# Designing a minibinder against a Fulvivirga RNA polymerase sigma factor

The target is an RNA polymerase sigma factor from Fulvivirga, possibly just one domain of it.

Target sequence: LTQIMVEDNQLVGAVLNGDMRSFKILIDQNQRLVAHMVGRLVKNEEDREELCQDVFIKVHQKLGEFNFKSKLSTWIATIAYRLSINHLQKRRIAIDKDLQDLSAKEFKNMIENATPQEALQEKDTKFFLLAAIELLPVHYKSVVTLFHLEDMGHAEISEIMDMPVGTVKNYLFRARKLLKDSLELKLEKEELI

Starting binder: NKLKIFIYQFLIKLVISTGEDMVEYIRENKGDSKEAEEEIEEIRKKYNKIKESYLKKLQALLQ

The two are predicted to dock like this:
């Protein structure tokens, strides 16, 4: 952690001094995280590409405001999350949908309808799981992505999403249960003789 | 089999994380009381049993 903050300090300083090579390094180090966050929230490929660019434009514009109280990657993730949420709001896409109206069986069927047999045979074995995460309501897919795919802790996710840690833990618990129960039903069905 | 292996690996991670969060919740609300320790032990046994079930299935697929 201390070594990461020293490296962030040096990189940020160079970028603020106008060093273009350093800004490219910043982008290279964070583009995967940004692409995953934007890609989970925004479905249209052209919009995804535009938003990813907008994230790094905003990062460059606001880098002088970064205060080193968090990792640089966490701060960039905050910008990516907020720009993606703003995009969804401008398109009037539902964000606050709750899981309590969705059973494990219904969710499993949604995943299966979204993952045709041909796509599974022709794509990465991860595709089914990523499709399941994609079908979660926005807040739930965000916490699952950040915690389980990006290895972030509860405090970091709380900062990124601007939510109390208790809310983050509640969203994780409910999302994990839905995913677990749905995936178990899938596995049981495929094991029948 | 590659899909089943990936799903079981993910399920194991989910169960471990869920169990850890539930233990932390009990500690935060009930401290280090005897009641809290008994609840924590029950949670650990429950989630470890589920985890071991997934591990057995994962190990069978990796043969």
């Amino acid at each position: 952690l201390t070594q990461i903050m020293v490296e962030d300090n040096q990189l940020v300083g160079a970028v603020l001094n106008g060093d273009m090579r350093s800004f490219k390094i910043l982008i290279d180090q964070n583009q995967r995280l940004v692409a995953h966050m934007v890609g989970r929230l925004v479905k249209n490929e052209e919009d995804r590409e535009e938003l990813c660019q907008d994230v790094f434009i905003k990062v460059h514009q606001k880098l002088g405001e970064f205060n080193f109280k968090s990792k640089l990657s966490t701060w960039i993730a905050t910008i990516a999350y907020r720009l993606s949420i703003n995009h969804l709001q401008k398109r009037r896409i539902a964000i606050d949908k709750d899981l309590q109206d969705l059973s494990a069986k219904e969710f499993k069927n949604m995943i299966e309808n979204a993952t045709p047999q041909e796509a599974l045979q022709e794509k990465d074995t991860k595709f089914f799981l990523l499709a399941a995460i994609e079908l979660l309501p926005v807040h739930y897919k965000s916490v699952v992505t950040l915690f389980h795919l990006e290895d972030m802790g509860h405090a970091e996710i709380s900062e990124i999403m601007d939510m109390p840690v208790g809310t983050v833990k509640n969203y994780l618990f409910r999302a994990r249960k839905l995913l677990k129960d749905s995936l178990e039903l899938k596995l049981e069905k495929e094991e029948l003789i | 089999n590659k899909l089943k292996i990936f799903i079981y690996q993910f399920l194991i991670k989910l169960v471990i994380s869920t169990g850890e969060d539930m233990v932390e919740y009990i500690r935060e609300n009930k401290g280090d009381s005897k009641e809290a320790e008994e609840e924590i032990e029950e949670i650990r046994k429950k989630y470890n049993k589920i985890k071991e079930s997934y591990l057995k299935k994962l190990q069978a697929l990796l043969q």

All structures and binding changes here are predicted by computer, not measured.

## The first helix and its flanks

Q: What does Lys13Tyr/Lys57Arg, one substitution in each binder helix, do to the starting design?

A: Predicted binding is much weaker, so the starting design remains the baseline, the best design so far. Lys13 only grazes target His148, whereas Tyr13 rests against it and forms a hydrogen bond. However, Arg57 loses the salt bridge that Lys57 makes with target Glu191, and binder Val15 loses contact with target Lys180. These losses may outweigh the gain, but the trial cannot separate the two substitutions.

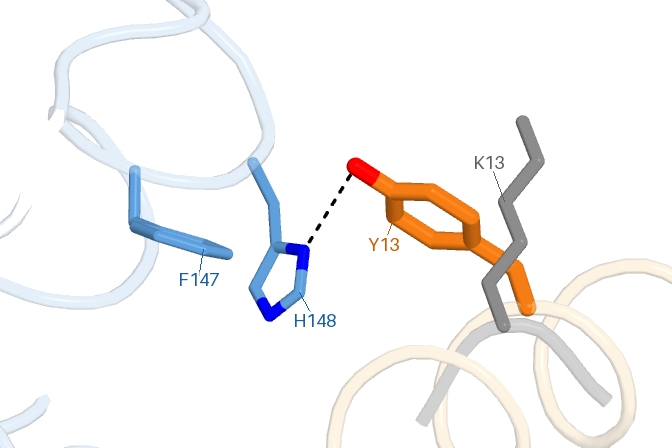
Lys13Tyr beside target Phe147 and His148, with the old side chain in gray, the new one in orange and target residues in blue. Only one of the repeated predictions is pictured each time, with dashes for its possible hydrogen bonds; the text follows the consensus of the predictions, so the two can differ.

Q: How does Glu28Trp, late in the first helix, fare?

A: It makes predicted binding far weaker and is dropped. Glu28 forms a salt bridge with target Lys169, while tryptophan finds no lasting partner. A bulky ring may be awkward at this end of the interface, though the contacts alone do not establish what causes so large a loss.

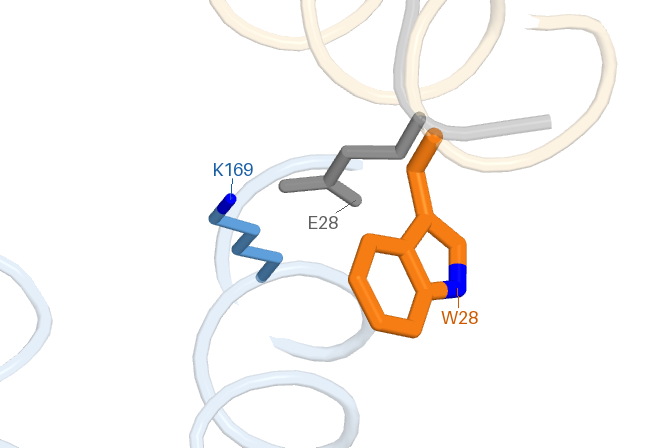
Glu28Trp with target Lys169.

Q: What about Glu28Asp at the same position?

A: Predicted binding is about the same, and the baseline keeps Glu28. Aspartate retains the negative charge but is one carbon shorter, and the salt bridge to target Lys169 fades to a glancing contact. This suggests that the bridge contributes little.

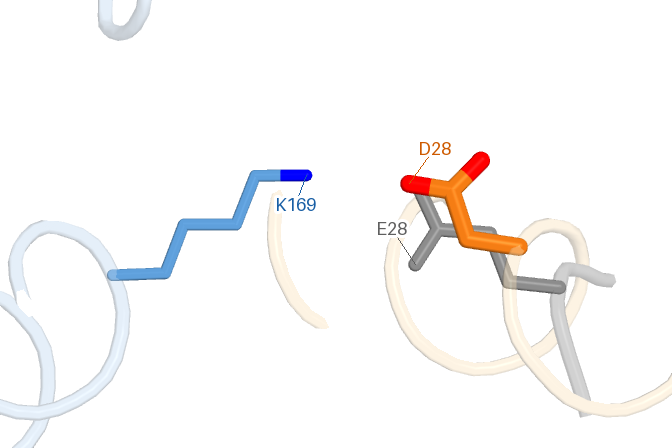
Glu28Asp with target Lys169.

Q: What happens with Phe6Trp, early in the first helix?

A: The result is much weaker predicted binding, and the baseline stands. Phe6 lies against target Lys126 and Leu129. Tryptophan keeps the Lys126 contact and leans on target Thr125 with a new hydrogen bond, but leaves Leu129. Elsewhere, binder Tyr54 stops packing against target Glu184. The larger ring may shift how the binder sits, at a cost the new bond does not repay.

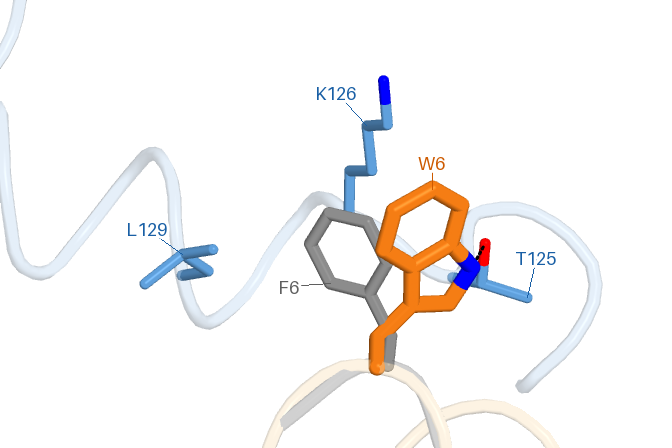
Phe6Trp among target Thr125, Lys126 and Leu129.

Q: How does the design respond to Leu14Thr, midway along the first helix?

A: Predicted binding weakens sharply, so Leu14 stays. The leucine nestles against target His148 and Arg176, and with threonine the binder cannot be placed reliably on the target. Threonine is shorter, more polar and less favorable in a helix, so it probably cannot fill the same space.

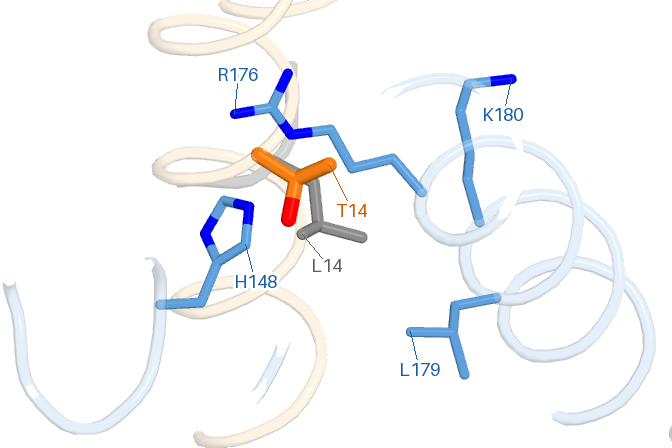
Leu14Thr with target His148, Arg176, Leu179 and Lys180.

Q: What comes of Ser17His/Met22Leu, farther along that helix?

A: Predicted binding is stronger, and both substitutions enter the baseline. Ser17 only brushes target Phe147, His148 and Arg176, while His17 settles against Phe147 and His148. Leu22 keeps the contact that methionine makes with target Phe173. The histidine ring plausibly fills room that serine leaves beside two aromatic side chains, but neither substitution is tested alone, so the credit cannot be assigned.

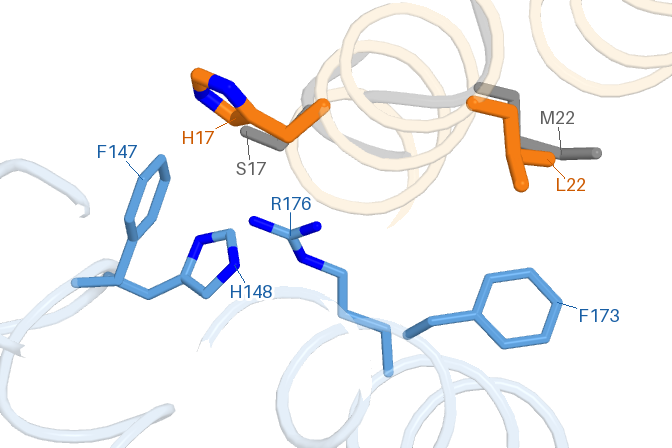
Ser17His/Met22Leu with target Phe147, His148, Phe173 and Arg176.

## Charged residues at the ends of the first helix

Q: What is the effect of Lys4Arg on this baseline?

A: Predicted binding hardly changes, and Lys4 is retained. Lysine lies along target Leu187 and Glu190; arginine keeps only the Leu187 contact, while binder Ile50 gains one with target Lys180. Both side chains are long and positively charged, which may make them roughly equivalent here.

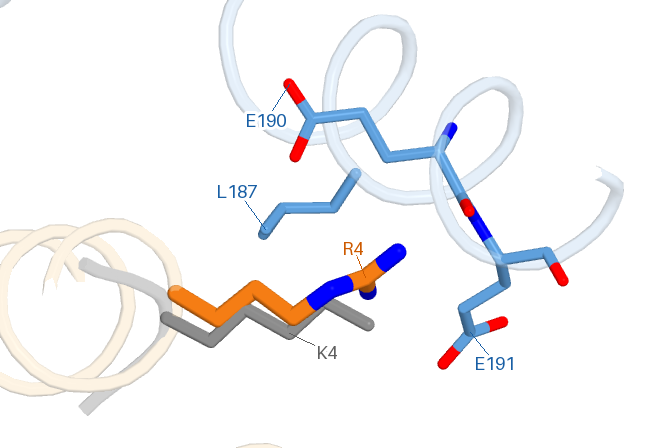
Lys4Arg near target Leu187, Glu190 and Glu191.

Q: Where does Glu28Ile leave the design?

A: Predicted binding stays about level, and the substitution is not adopted. Isoleucine gives up the salt bridge to target Lys169 and makes no stable contact in its place. The bridge again looks dispensable, so the earlier tryptophan result probably reflects something particular to that residue, perhaps its size.

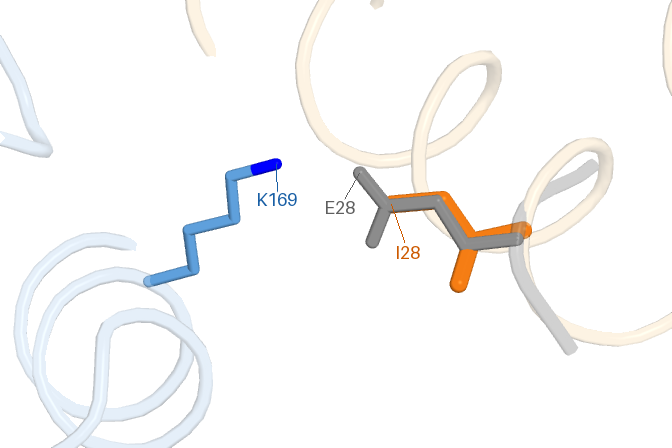
Glu28Ile with target Lys169.

## The hydrophobic face and its polar neighbors

Q: What does Leu11His, in the first helix, do?

A: It leaves predicted binding far weaker and is discarded. Leu11 sits against target Lys180 and Leu183, whereas the histidine variant has no dependable bound arrangement. Leucine suits a surface made of another leucine and the hydrocarbon stem of a lysine. A flat, polar ring probably fits there poorly and is costly to bury.

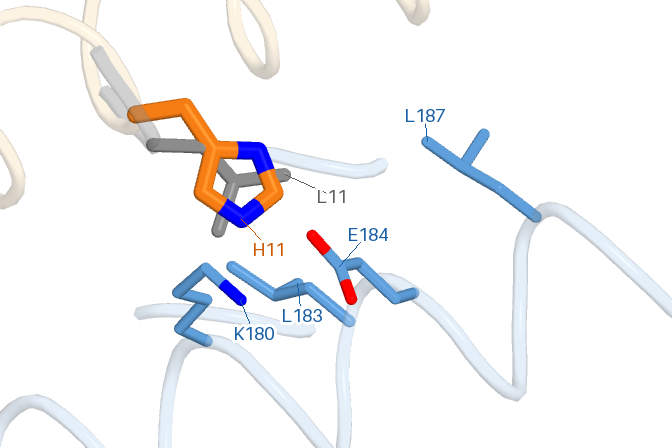
Leu11His among target Lys180, Leu183, Glu184 and Leu187.

Q: How does Thr18Asp/Leu22Val, later in the same helix, compare with the baseline?

A: Predicted binding is much weaker, and neither substitution is kept. Thr18 and Leu22 both touch target Phe173. Asp18 holds that contact and adds packing and a salt bridge with target Arg176, but the shorter Val22 no longer reaches the target consistently. Reduced cover on Phe173, or a charge placed beside its ring, could be responsible.

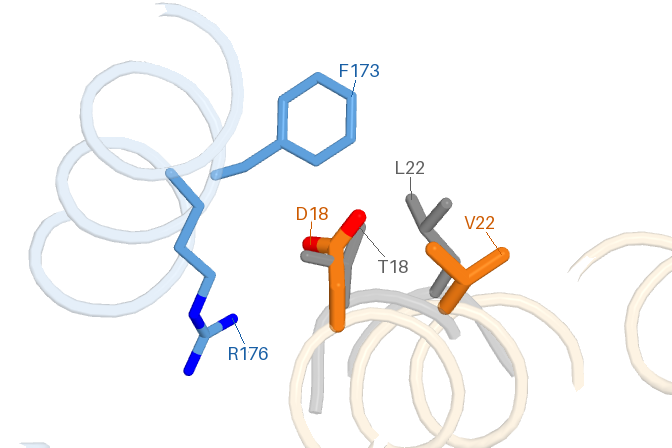
Thr18Asp/Leu22Val with target Phe173 and Arg176.

Q: What follows from Tyr8Gln/Phe10Gln, both in the first helix?

A: Far weaker predicted binding follows, leaving the baseline unchanged. Tyr8 normally meets target Leu187, and Phe10 fits among target Leu129, Leu179 and Leu183. With two glutamines, no trustworthy model of the complex emerges. Polar amides are likely poor replacements for aromatic rings on this leucine-rich surface, although each position's share is unknown.

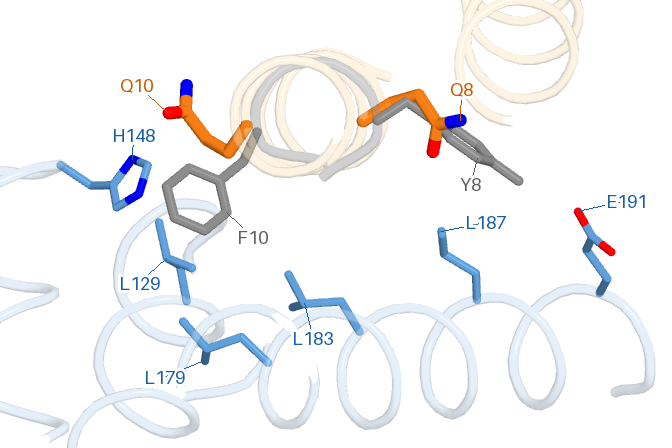
Tyr8Gln/Phe10Gln overlaid on the earlier design's pose, with target residues including Leu129, Leu179, Leu183 and Leu187.

Q: How does Phe6Ala/Tyr54Arg, which changes both helices, turn out?

A: The pair makes predicted binding much weaker and is set aside. In the baseline, Phe6 contacts target Thr125, Lys126 and Leu129, while Tyr54 lies against target Glu184 and hydrogen-bonds to it. Arginine could in principle pair with that glutamate, yet the variant's placement is too uncertain to read contacts from. This trial alone cannot say which substitution is responsible.

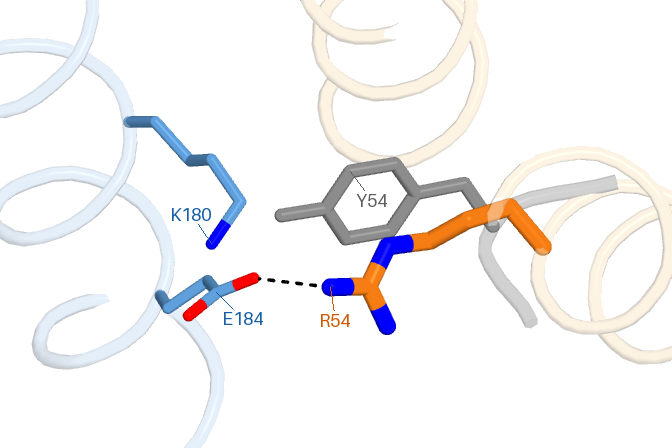
Tyr54Arg with target Lys180 and Glu184.

Q: And Ile7Met/Asp21Gln, two substitutions well apart on the first helix?

A: Predicted binding falls steeply, so the baseline holds. Met7 touches target Leu183 and Leu187, as isoleucine does. Asp21 has a hydrogen bond to target His154 and a salt bridge with target Arg176. Gln21 trades these for hydrogen bonds to Arg176 and the backbone of target Lys169, plus packing against Lys169 and target Phe173. Binder Leu14 and His17 also gain contacts, with target Leu179 and Arg176 respectively. The lost charge pairing may matter more than these additions, though methionine could share the blame.

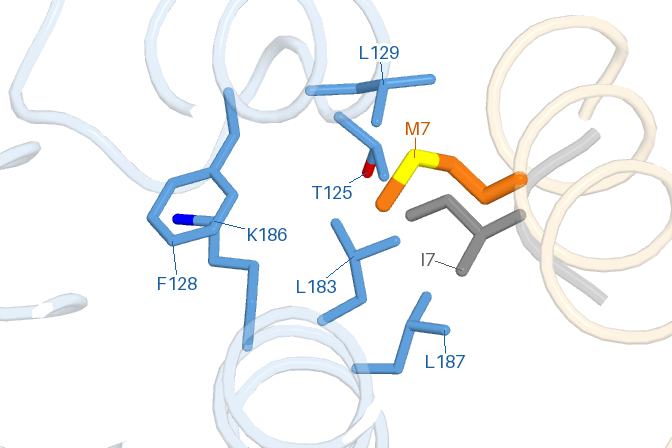
Ile7Met with target residues including Phe128, Leu183 and Leu187.

Q: What does Phe6Ala do by itself?

A: Predicted binding becomes stronger, and Ala6 joins the baseline. Where phenylalanine presses against target Thr125, Lys126 and Leu129, alanine only skims Thr125 and Leu129. Meanwhile, binder Leu3 gains contact with target Phe128, and binder Leu14 with target Leu179. A small, helix-favoring residue may let the rest of the helix seat better, which also fits the loss with tryptophan. The result points to Tyr54Arg as the likely problem in the earlier pair.

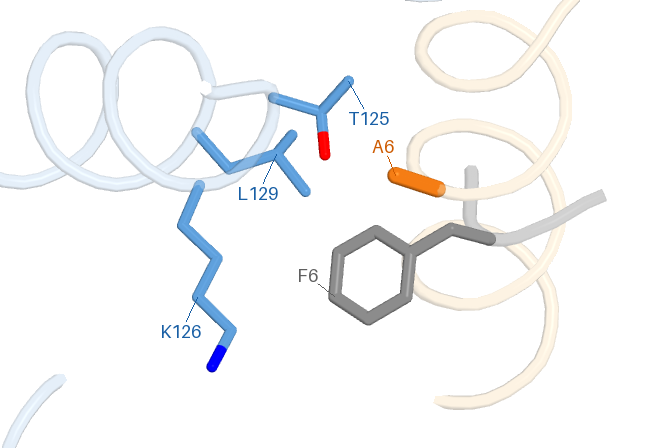
Phe6Ala among target Thr125, Lys126 and Leu129.

## The amino terminus, the rim and the second helix

Q: What is the outcome of Asn1Arg/Ile7Met, in the opening loop and first helix?

A: Predicted binding is weaker, and the pair is not carried forward. Neither asparagine nor arginine at position 1 holds on to the target. Met7 keeps isoleucine's contacts with target Phe128, Leu183 and Leu187 and adds target Lys186, so the contacts do not explain the decline. Methionine's flexibility may carry a cost, but Ile7Met is never tested alone.

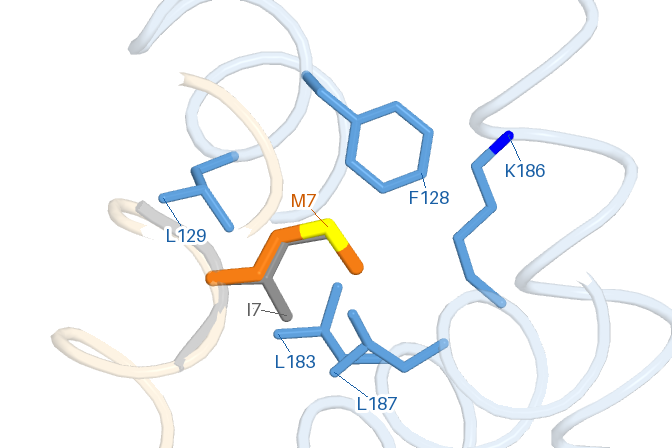
Ile7Met with target Phe128, Leu129, Leu183, Lys186 and Leu187.

Q: How does Lys2Asn/Ile50Phe, one substitution per helix, perform?

A: There is no clear change in predicted binding, and the baseline stays. Lys2 lightly touches target Glu122 and Thr125, and Asn2 is similarly loose beside target Lys123 and Thr125. Phe50 rests on target Lys180 just as Ile50 does, so the larger ring finds no additional partner.

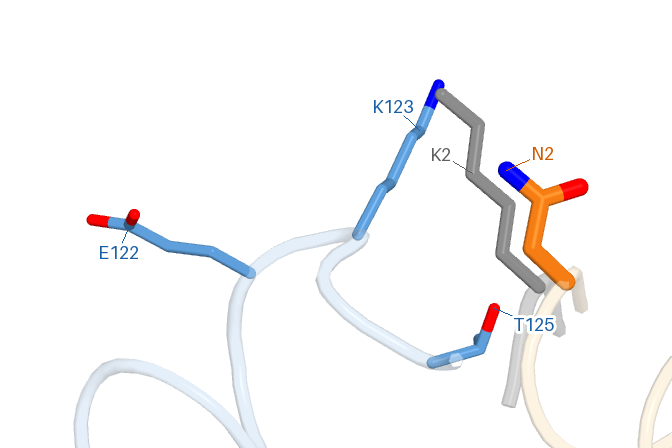
Lys2Asn near target Glu122, Lys123 and Thr125.

Q: What happens when Lys13Glu reverses a charge on the first helix?

A: Predicted binding is essentially unchanged, so Lys13 remains. Glutamate turns a faint contact with target His148 into packing and a hydrogen bond. The bond may only repay the cost of removing water from the two polar groups. Tyrosine makes the same kinds of contact in the first trial, and neither trial shows a benefit from them.

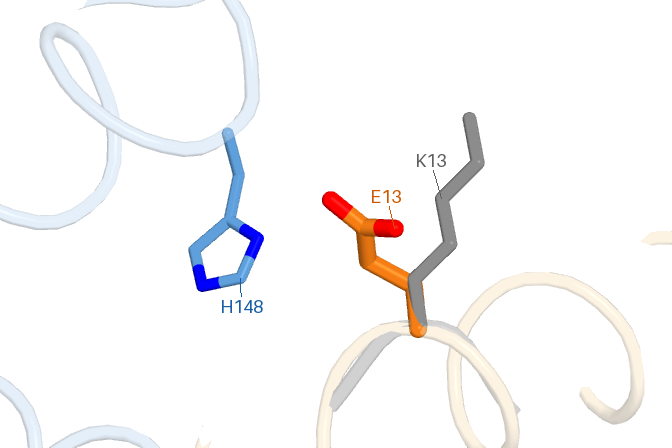
Lys13Glu beside target His148.

Q: What does Tyr54Ala, in the second helix, do?

A: Predicted binding is far weaker, and Tyr54 is kept. Alanine can supply neither the ring that lies against target Glu184 nor the hydroxyl for a hydrogen bond, and the variant has no reliable position on the target. Together with the arginine result, this suggests that Tyr54 anchors the second helix.

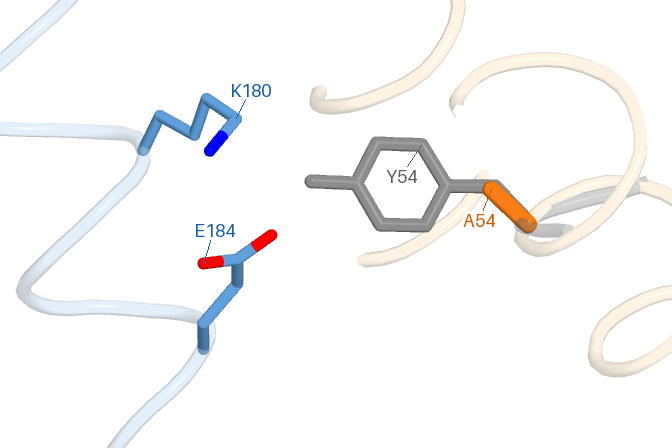
Tyr54Ala overlaid on the earlier design's pose, with target Lys180 and Glu184.

## The whole interface

The best design carries Phe6Ala/Ser17His/Met22Leu, and its predicted binding is much stronger than that of the starting design.

Final binder: NKLKIAIYQFLIKLVIHTGEDLVEYIRENKGDSKEAEEEIEEIRKKYNKIKESYLKKLQALLQ

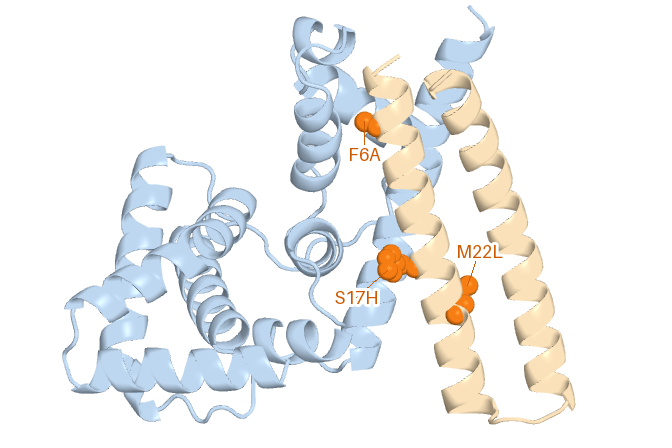
The final complex, with the target in pale blue, the binder in pale orange and the side chains that differ from the start as orange spheres.

The predictions favor a hydrophobic stripe along the binder's first helix. Leu3, Ile7, Tyr8, Phe10, Leu11 and Leu14 cover a target surface built around Phe128, Leu129, Leu179, Leu183 and Leu187. The evidence is clearest for leucine at binder positions 11 and 14, since positions 7, 8 and 10 change only in pairs and position 3 is untested. Beside this stripe, position 6 does better with alanine than with a large ring.

Farther along, the predictions favor binder His17 and Leu22 together, with the histidine against target Phe147 and His148 and the leucine joining binder Thr18 on target Phe173. They also support keeping Tyr54 against target Glu184 and, less certainly, Asp21 paired with target His154 and Arg176. Binder positions 2, 4, 13, 28 and 50 accept some substitutions without gain.

The changes to avoid, by these predictions, are polar residues in the stripe, tryptophan at position 6 or 28, and removal of Tyr54. An extra hydrogen bond or salt bridge is a poor guide by itself, as several variants gain one without stronger predicted binding.